Designing a minibinder against an actinomycete Dabb family protein

A tryptophan on a beta strand is the landmark of this site on a Dabb family protein from Actinomycetes. Beside it lies a helical surface that mixes hydrophobic and charged side chains, and the binder is a helical miniprotein of 82 residues. Nothing here is measured: every structure and every effect on binding is a prediction.

Target sequence: MITHVWSMTFTDASTPEQREALVAAMADLPNQIDGVASFRSGQDLGLNPGNAEVGIVAEFADEQAWRSYLEAPAHVAFVDDHVTPLCASWGAFQLHTA

Starting binder sequence: MSKEELIDAIVELFRQLAKDPEMFRKAFVRILVLNGVSYNAEGFDGKTVDEVAEYIREVLQGADEETLERIYEMLKRERDAQ

Backbone model:
């Protein structure tokens, strides 16, 4: 099992409508992409200053399933339509999990 | 195609796409995403196409051939749709 963790911070120029659209599109990714064993996403709760503003925690059976997710047309479209225009920064890491 | 030839082809496709300022950022971000590299807009802003292309060449050195082939096909399809 591979757990993929991704987070992003919006540009200052982003609007509430653009942020909401990104969050909705992000939540729909598992409906459009095969091989996602589990998927959780959403906005940061604002419990601590300095947190990233949205995140994904997803699980894949193996590295190939994870790479297929990154390369899927729906994921590329999500990146093109939402991440690229709205992102100030993102980071990600992957863990082995049981 | 050798790994070096494939990297050269990807960088050339990137330069062609980067003639459109909107596609410049899109192509760059796609390459980073497919290589698992984190992104910071401050590290991109104010860079020339040549500076970004040389950074991309360095990123691609770490990719396996299957990843390089998929990046090449994706960029070529985008170029051909222009």
């Amino acid at each position: 099992m591979i757990t993929h963790v991704w987070s992003m911070t919006f540009t200052d120029a982003s609007t509430p409508e653009q942020r909401e659209a990104l969050v909705a599109a992000m939540a729909d990714l598992p409906n459009q992409i095969d091989g996602v064993a589990s998927f959780r996403s959403g906005q940061d709760l604002g419990l601590n200053p300095g947190n990233a503003e949205v995140g994904i925690v997803a699980e894949f059976a193996d590295e190939q399933a994870w790479r297929s997710y990154l390369e899927a047309p729906a994921h590329v479209a999500f990146v093109d339509d939402h991440v690229t225009p709205l992102c100030a920064s993102w980071g990600a890491f992957q863990l082995h999990t049981a | 195609m050798s790994k070096e030839e494939l990297i050269d082809a990807i960088v050339e496709l990137f330069r062609q796409l980067a003639k459109d300022p909107e596609m410049f950022r899109k192509a760059f971000v796609r390459i980073l995403v497919l290589n698992g590299v984190s992104y910071n807009a401050e590290g991109f802003d104010g860079k020339t196409v040549d500076e970004v292309a040389e950074y991309i060449r360095e990123v691609l050195q770490g990719a396996d051939e299957e990843t390089l082939e998929r990046i090449y096909e994706m960029l070529k399809r985008e170029r051909d749709a222009q």

At the start, the binder's second helix sets L32 and V33 against target W90, V29 against target T84, and L34 against target L70 and E71, while its R30 pairs with target D80. The following loop runs along the target strand, with backbone hydrogen bonds from binder Y39 to target W90 and from binder A41 to target A88. The fourth helix adds R70 and M74. Each design is made from the running best, initially this sequence, and all changes are to the binder.

With the running best as the baseline, M74I sharply lowers predicted affinity for the target. The methionine rests on target V76, and with isoleucine the binder can no longer be placed reliably. A shorter, beta-branched side chain may lack the reach and flexibility this contact needs.

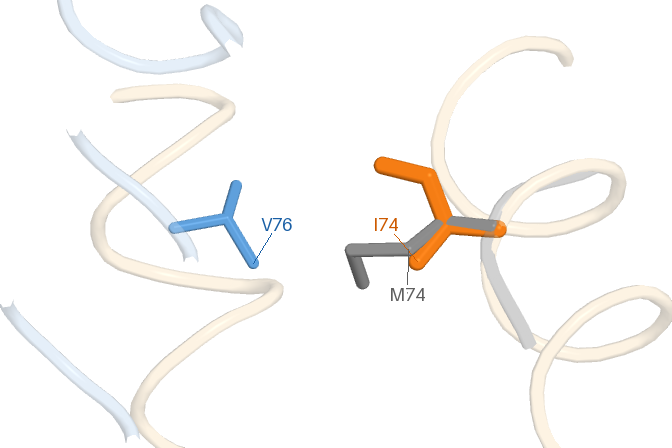
M74I laid onto the earlier pose beside target V76, with the old side chain gray, the new one orange and the target blue. In every panel, a dashed line is a polar contact in that particular model; the discussion ignores those that don't recur across predictions.

The modelled grip of the N40V+A41L variant loosens greatly. In the binder's loop, N40 only grazes target A88 and S89, whereas A41 sits against target A88 and bonds to its backbone. The variant has no dependable pose. The new side chains may disturb the backbone pairing, but I cannot separate their effects.

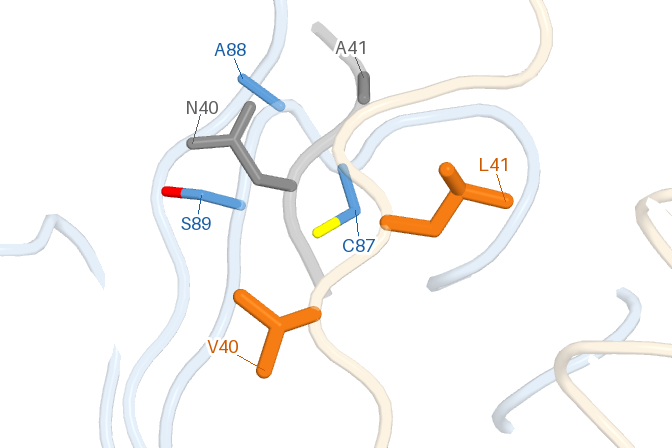
N40V+A41L laid onto the earlier pose, with target C87, A88 and S89.

Consider Y39F. Relative to the running best, the predicted affinity of this binder is lowered. The loop tyrosine lies against target C87 and W90, and with phenylalanine the binding arrangement becomes uncertain. Only the hydroxyl is removed, which suggests that it matters, although the hydrogen bond seen here belongs to the backbone and does not explain why.

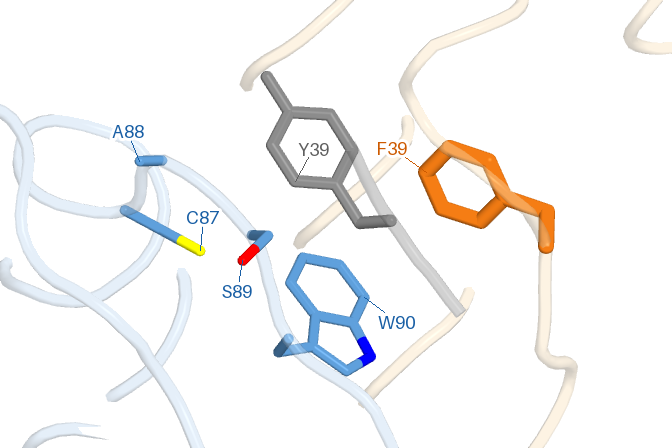
Y39F laid onto the earlier pose, with target C87, A88, S89 and W90.

Variant V37L behaves in the prediction as a binder about equivalent to the running best. Valine at this loop position just brushes target W90, while leucine makes a backbone hydrogen bond to it. That bond brings no clear benefit, and the change is not kept.

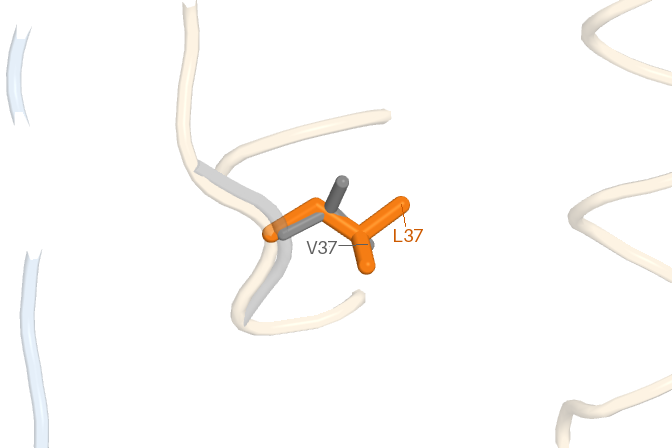
V37L, with no target residue near enough to be drawn.

Relative to the running best, V29I+R70M seems to leave predicted complex formation about unaffected. Isoleucine in the second helix keeps the valine's contact with target T84. Methionine in the fourth still lies against target E71 but cannot form the arginine's salt bridge. Elsewhere, binder N40 settles onto target S89, binder A41 loses its packing against target A88, and binder E66 nears the like charge of target E71. Gains and losses may cancel, and the starting design remains the running best.

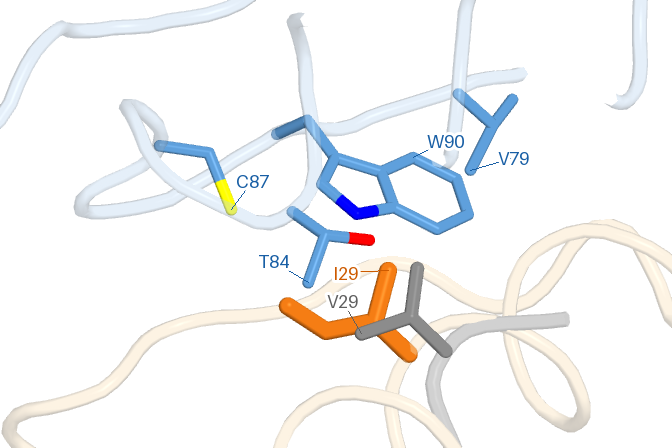
V29I with target V79, T84, C87 and W90.

Against the same baseline, G36N+N40S raises predicted affinity. Glycine, just past the second helix, has no steady contact, whereas asparagine reaches target W66 and hydrogen bonds to target Q94. Binder S40 skims target A88 and S89 much as N40 does, and binder R25 loses its hydrogen bonds to the backbone of target T84 and C87. An amide that can lie against an aromatic ring and bond to a glutamine is the likeliest source of the gain, though neither change is tested alone. Both are carried forward.

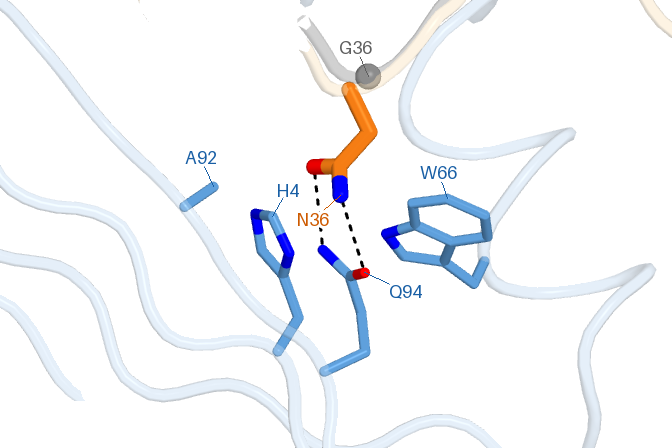
G36N with target H4, W66, A92 and Q94.

The computed grip of the V29I+V33I variant loosens drastically. In the running best, binder V29 lightly touches target V79, T84 and W90, and binder V33 is seated against target V79 and W90. With both enlarged, no trustworthy pose emerges. I suspect this face of the second helix fits too closely to take both extra methyl groups.

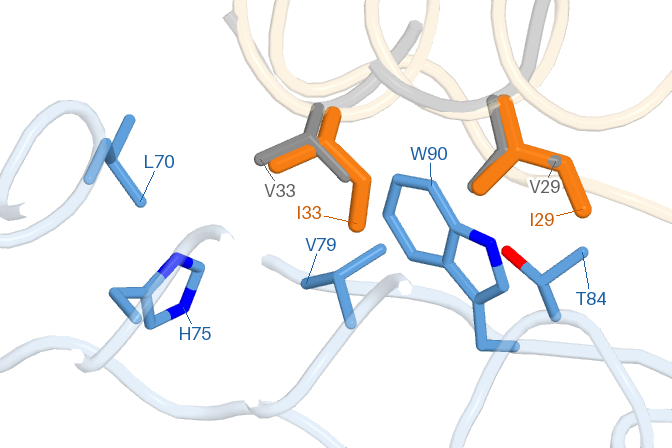
V29I+V33I with target L70, H75, V79, T84 and W90.

Consider S38V+A41R. Relative to the running best, expected affinity is lowered. Valine turns the serine's glancing contact with target G91 into real packing. Arginine keeps the alanine's interactions with target A88, reaches target T11, and hydrogen bonds to the backbone of target T84, P85 and C87. These richer contacts do not explain the loss; perhaps ordering a long charged side chain, or straining the loop, costs more than they return.

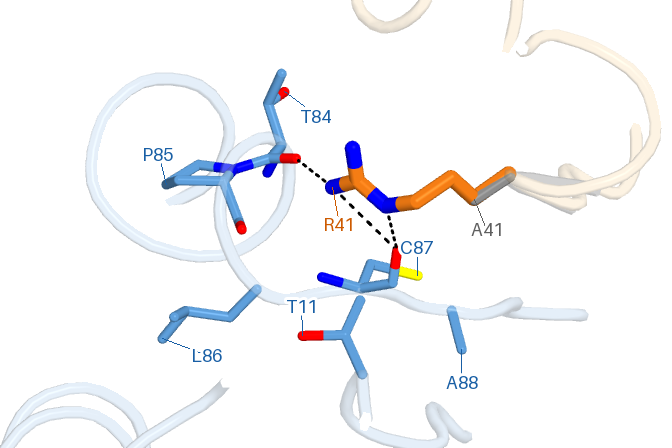
A41R with target T11, T84, P85, C87 and A88.

Variant V37Y+Y39I is predicted to behave as a compromised binder. Binder Y37 gains a backbone hydrogen bond to target W90, which the valine only brushes. Binder I39 retains the packing and backbone pairing with that tryptophan but gives up the tyrosine's contact with target C87. New contacts from binder R25 to target T84 and binder V29 to target W90 do not rescue it. Together with Y39F, this suggests a preference for tyrosine at binder position 39.

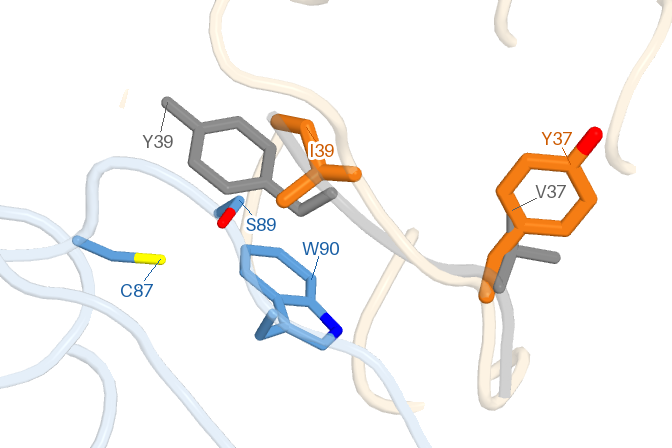
V37Y+Y39I with target C87, S89 and W90.

Relative to the running best, K26R+V33I seems to disfavor complex formation in the model. The lysine, in the second helix, leans on target D80, while arginine hardly meets target D80 or T84. Isoleucine still contacts target V79 and W90, and binder R25 regains a bond to the backbone of target C87. Either the diminished contact at binder position 26 or crowding at 33 could be responsible.

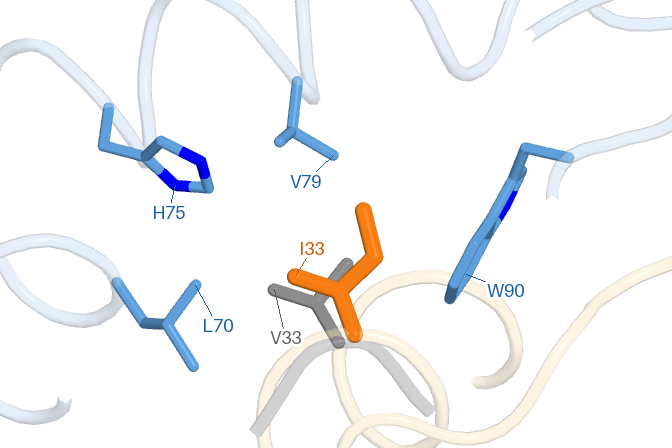
V33I with target L70, H75, V79 and W90.

With the running best as the baseline, Q16E+E73N raises computed affinity. These positions, in the first and fourth helices, have no steady target contact before or after. What shifts is binder E66, which now hydrogen bonds to target Q64 and lies against target R67, despite approaching the like charge of target E63. The effect looks indirect, perhaps through the seating of the fourth helix. Both changes join the running best.

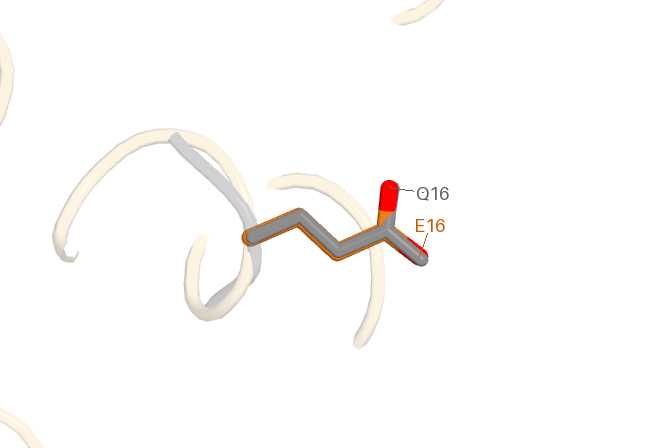
Q16E, with no target residue close enough to show.

The predicted grip of the V29L+S38T variant loosens markedly. Leucine keeps the valine's contact with target T84 and adds target W90, while threonine presses on target G91, which serine only skims. Binder R25 and V37 gain hydrogen bonds too, but binder E66 leaves target E63, Q64 and R67. Added bulk near the strand may tilt the binder away from the helical side of the site.

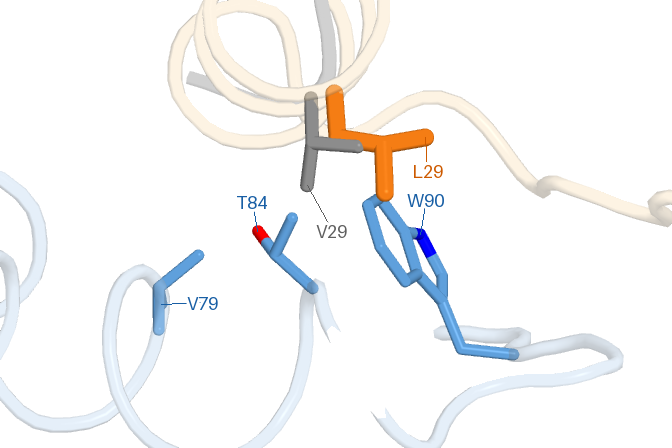
V29L with target V79, T84 and W90.

Consider V52I. Relative to the running best, modelled affinity is greatly lowered. Neither residue at this third-helix position steadily touches the target. Binder R25 gains a bond to the backbone of target T84, but binder D64 loses the salt bridge it makes to target R67 in the running best, and both binder D64 and E66 withdraw from target E63. A small change in internal packing may be displacing that end of the interface.

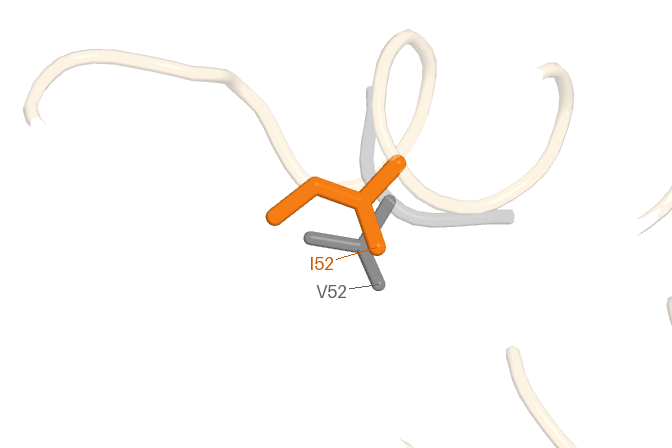
V52I, with no target residue within drawing range.

Variant E42I+R70Q behaves as a severely compromised binder in the prediction, with no reliable placement on the target. Binder E42, in the loop, only grazes target A88. Binder R70, however, now hydrogen bonds to target Q64, lies along target R67 and E71, and forms a salt bridge with the latter. Glutamine is shorter and neutral, so it may not sustain this network. Since methionine is tolerated here in an earlier pairing, lost charge need not be the whole story, and E42I may contribute.

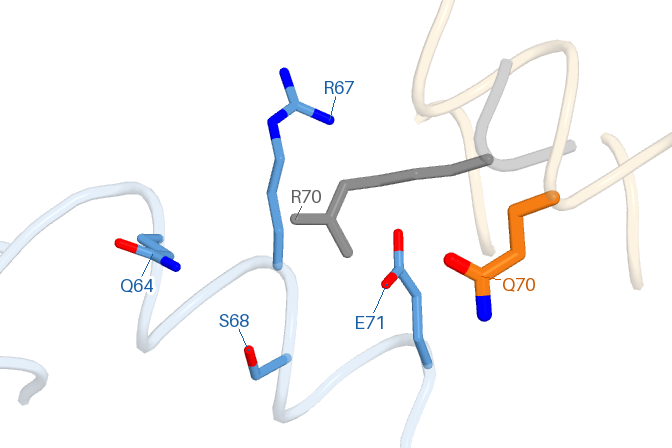
R70Q with target Q64, R67, S68 and E71.

Relative to the running best, M23E seems to strongly disfavor predicted complex formation. This second-helix position has no steady target contact with either side chain, yet the salt bridge from binder D64 to target R67 again disappears. My guess is that a charge in place of methionine unsettles the binder's own packing.

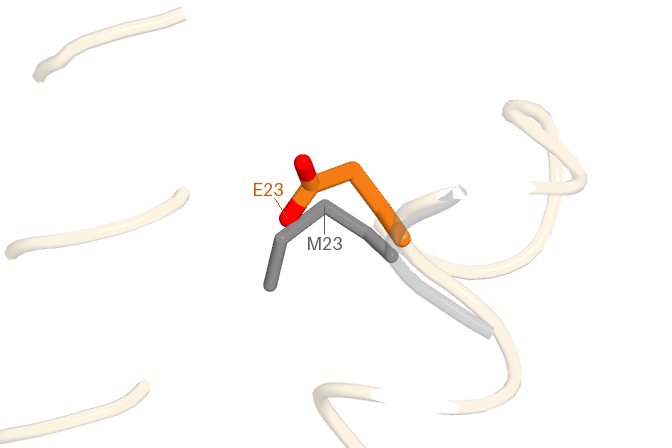
M23E, with no target residue near enough to appear.

Taking the running best as the baseline, F44V+D64S steeply lowers expected affinity. Both are loop positions. Serine abandons the aspartate's salt bridge to target R67, while neither phenylalanine nor valine steadily meets the target. Binder L34 also loses its packing against target L70, and binder A41 against target A88, although binder R25 and Y39 gain contacts. The missing charge and the loss of a possibly structural aromatic ring are both plausible causes.

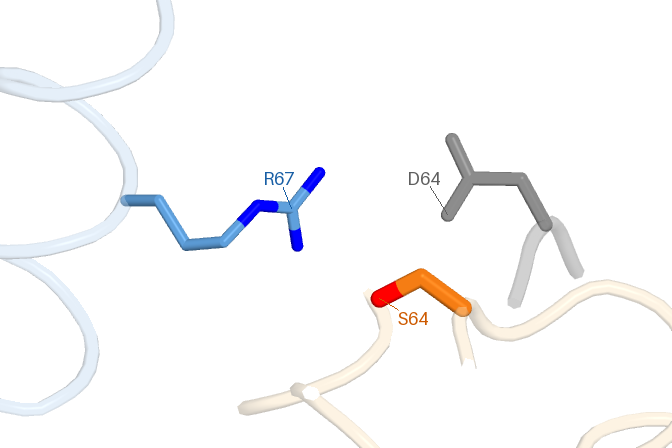
D64S with target R67.

The predicted grip of the N35A variant tightens greatly, and it becomes the running best. Neither residue, at the end of the second helix, has a steady target contact, and the only other difference is that binder K26 stops leaning on target D80. The contacts do not explain the gain. Alanine favors helices much more than asparagine does, so it may steady the segment that carries binder L32, V33 and L34.

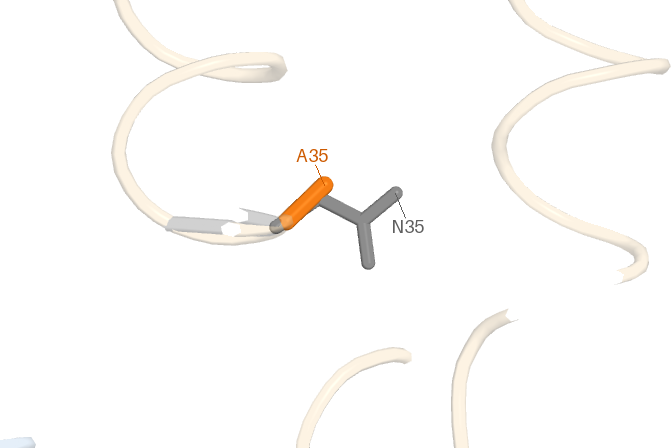
N35A, with no target residue close enough to be drawn.

The best design overall carries Q16E+N35A+G36N+N40S+E73N and is predicted to bind far better than the start, with a confidently modelled interface.

Final binder sequence: MSKEELIDAIVELFRELAKDPEMFRKAFVRILVLANVSYSAEGFDGKTVDEVAEYIREVLQGADEETLERIYNMLKRERDAQ

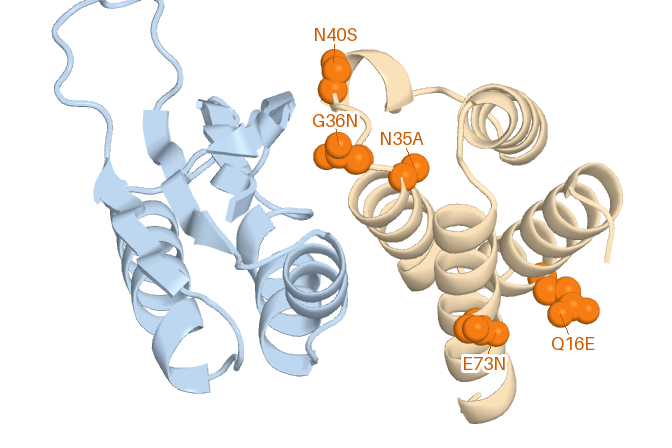
The whole final complex, with the target pale blue, the binder pale orange and side chains that differ from the start as orange spheres.

The predictions favor a closely fitted hydrophobic helix face, with binder V29, L32, V33 and L34 covering target T84, W90, V79 and L70, and binder R30 pairing with target D80. Along the strand they favor backbone pairing to target W90 and A88, with tyrosine at binder position 39 and a small alanine at 41. An asparagine at binder position 36 extends the interface to target W66 and Q94. On the charged helical side, they favor acidic binder D64 and E66 around target R67, and binder R70 reaching target Q64 and E71. Away from direct contact, alanine at binder position 35 is the one gain traceable to a single change.

They argue against extra bulk at binder positions 29, 33, 38 and 41, where no design with a larger residue improves, though that evidence comes from paired changes. They also favor leaving binder M23, V52 and probably F44 alone, even though these make no steady contact with the target. Added contacts near the strand are no guarantee of tighter predicted binding, and the designs that give up contacts with target R67 fare much worse.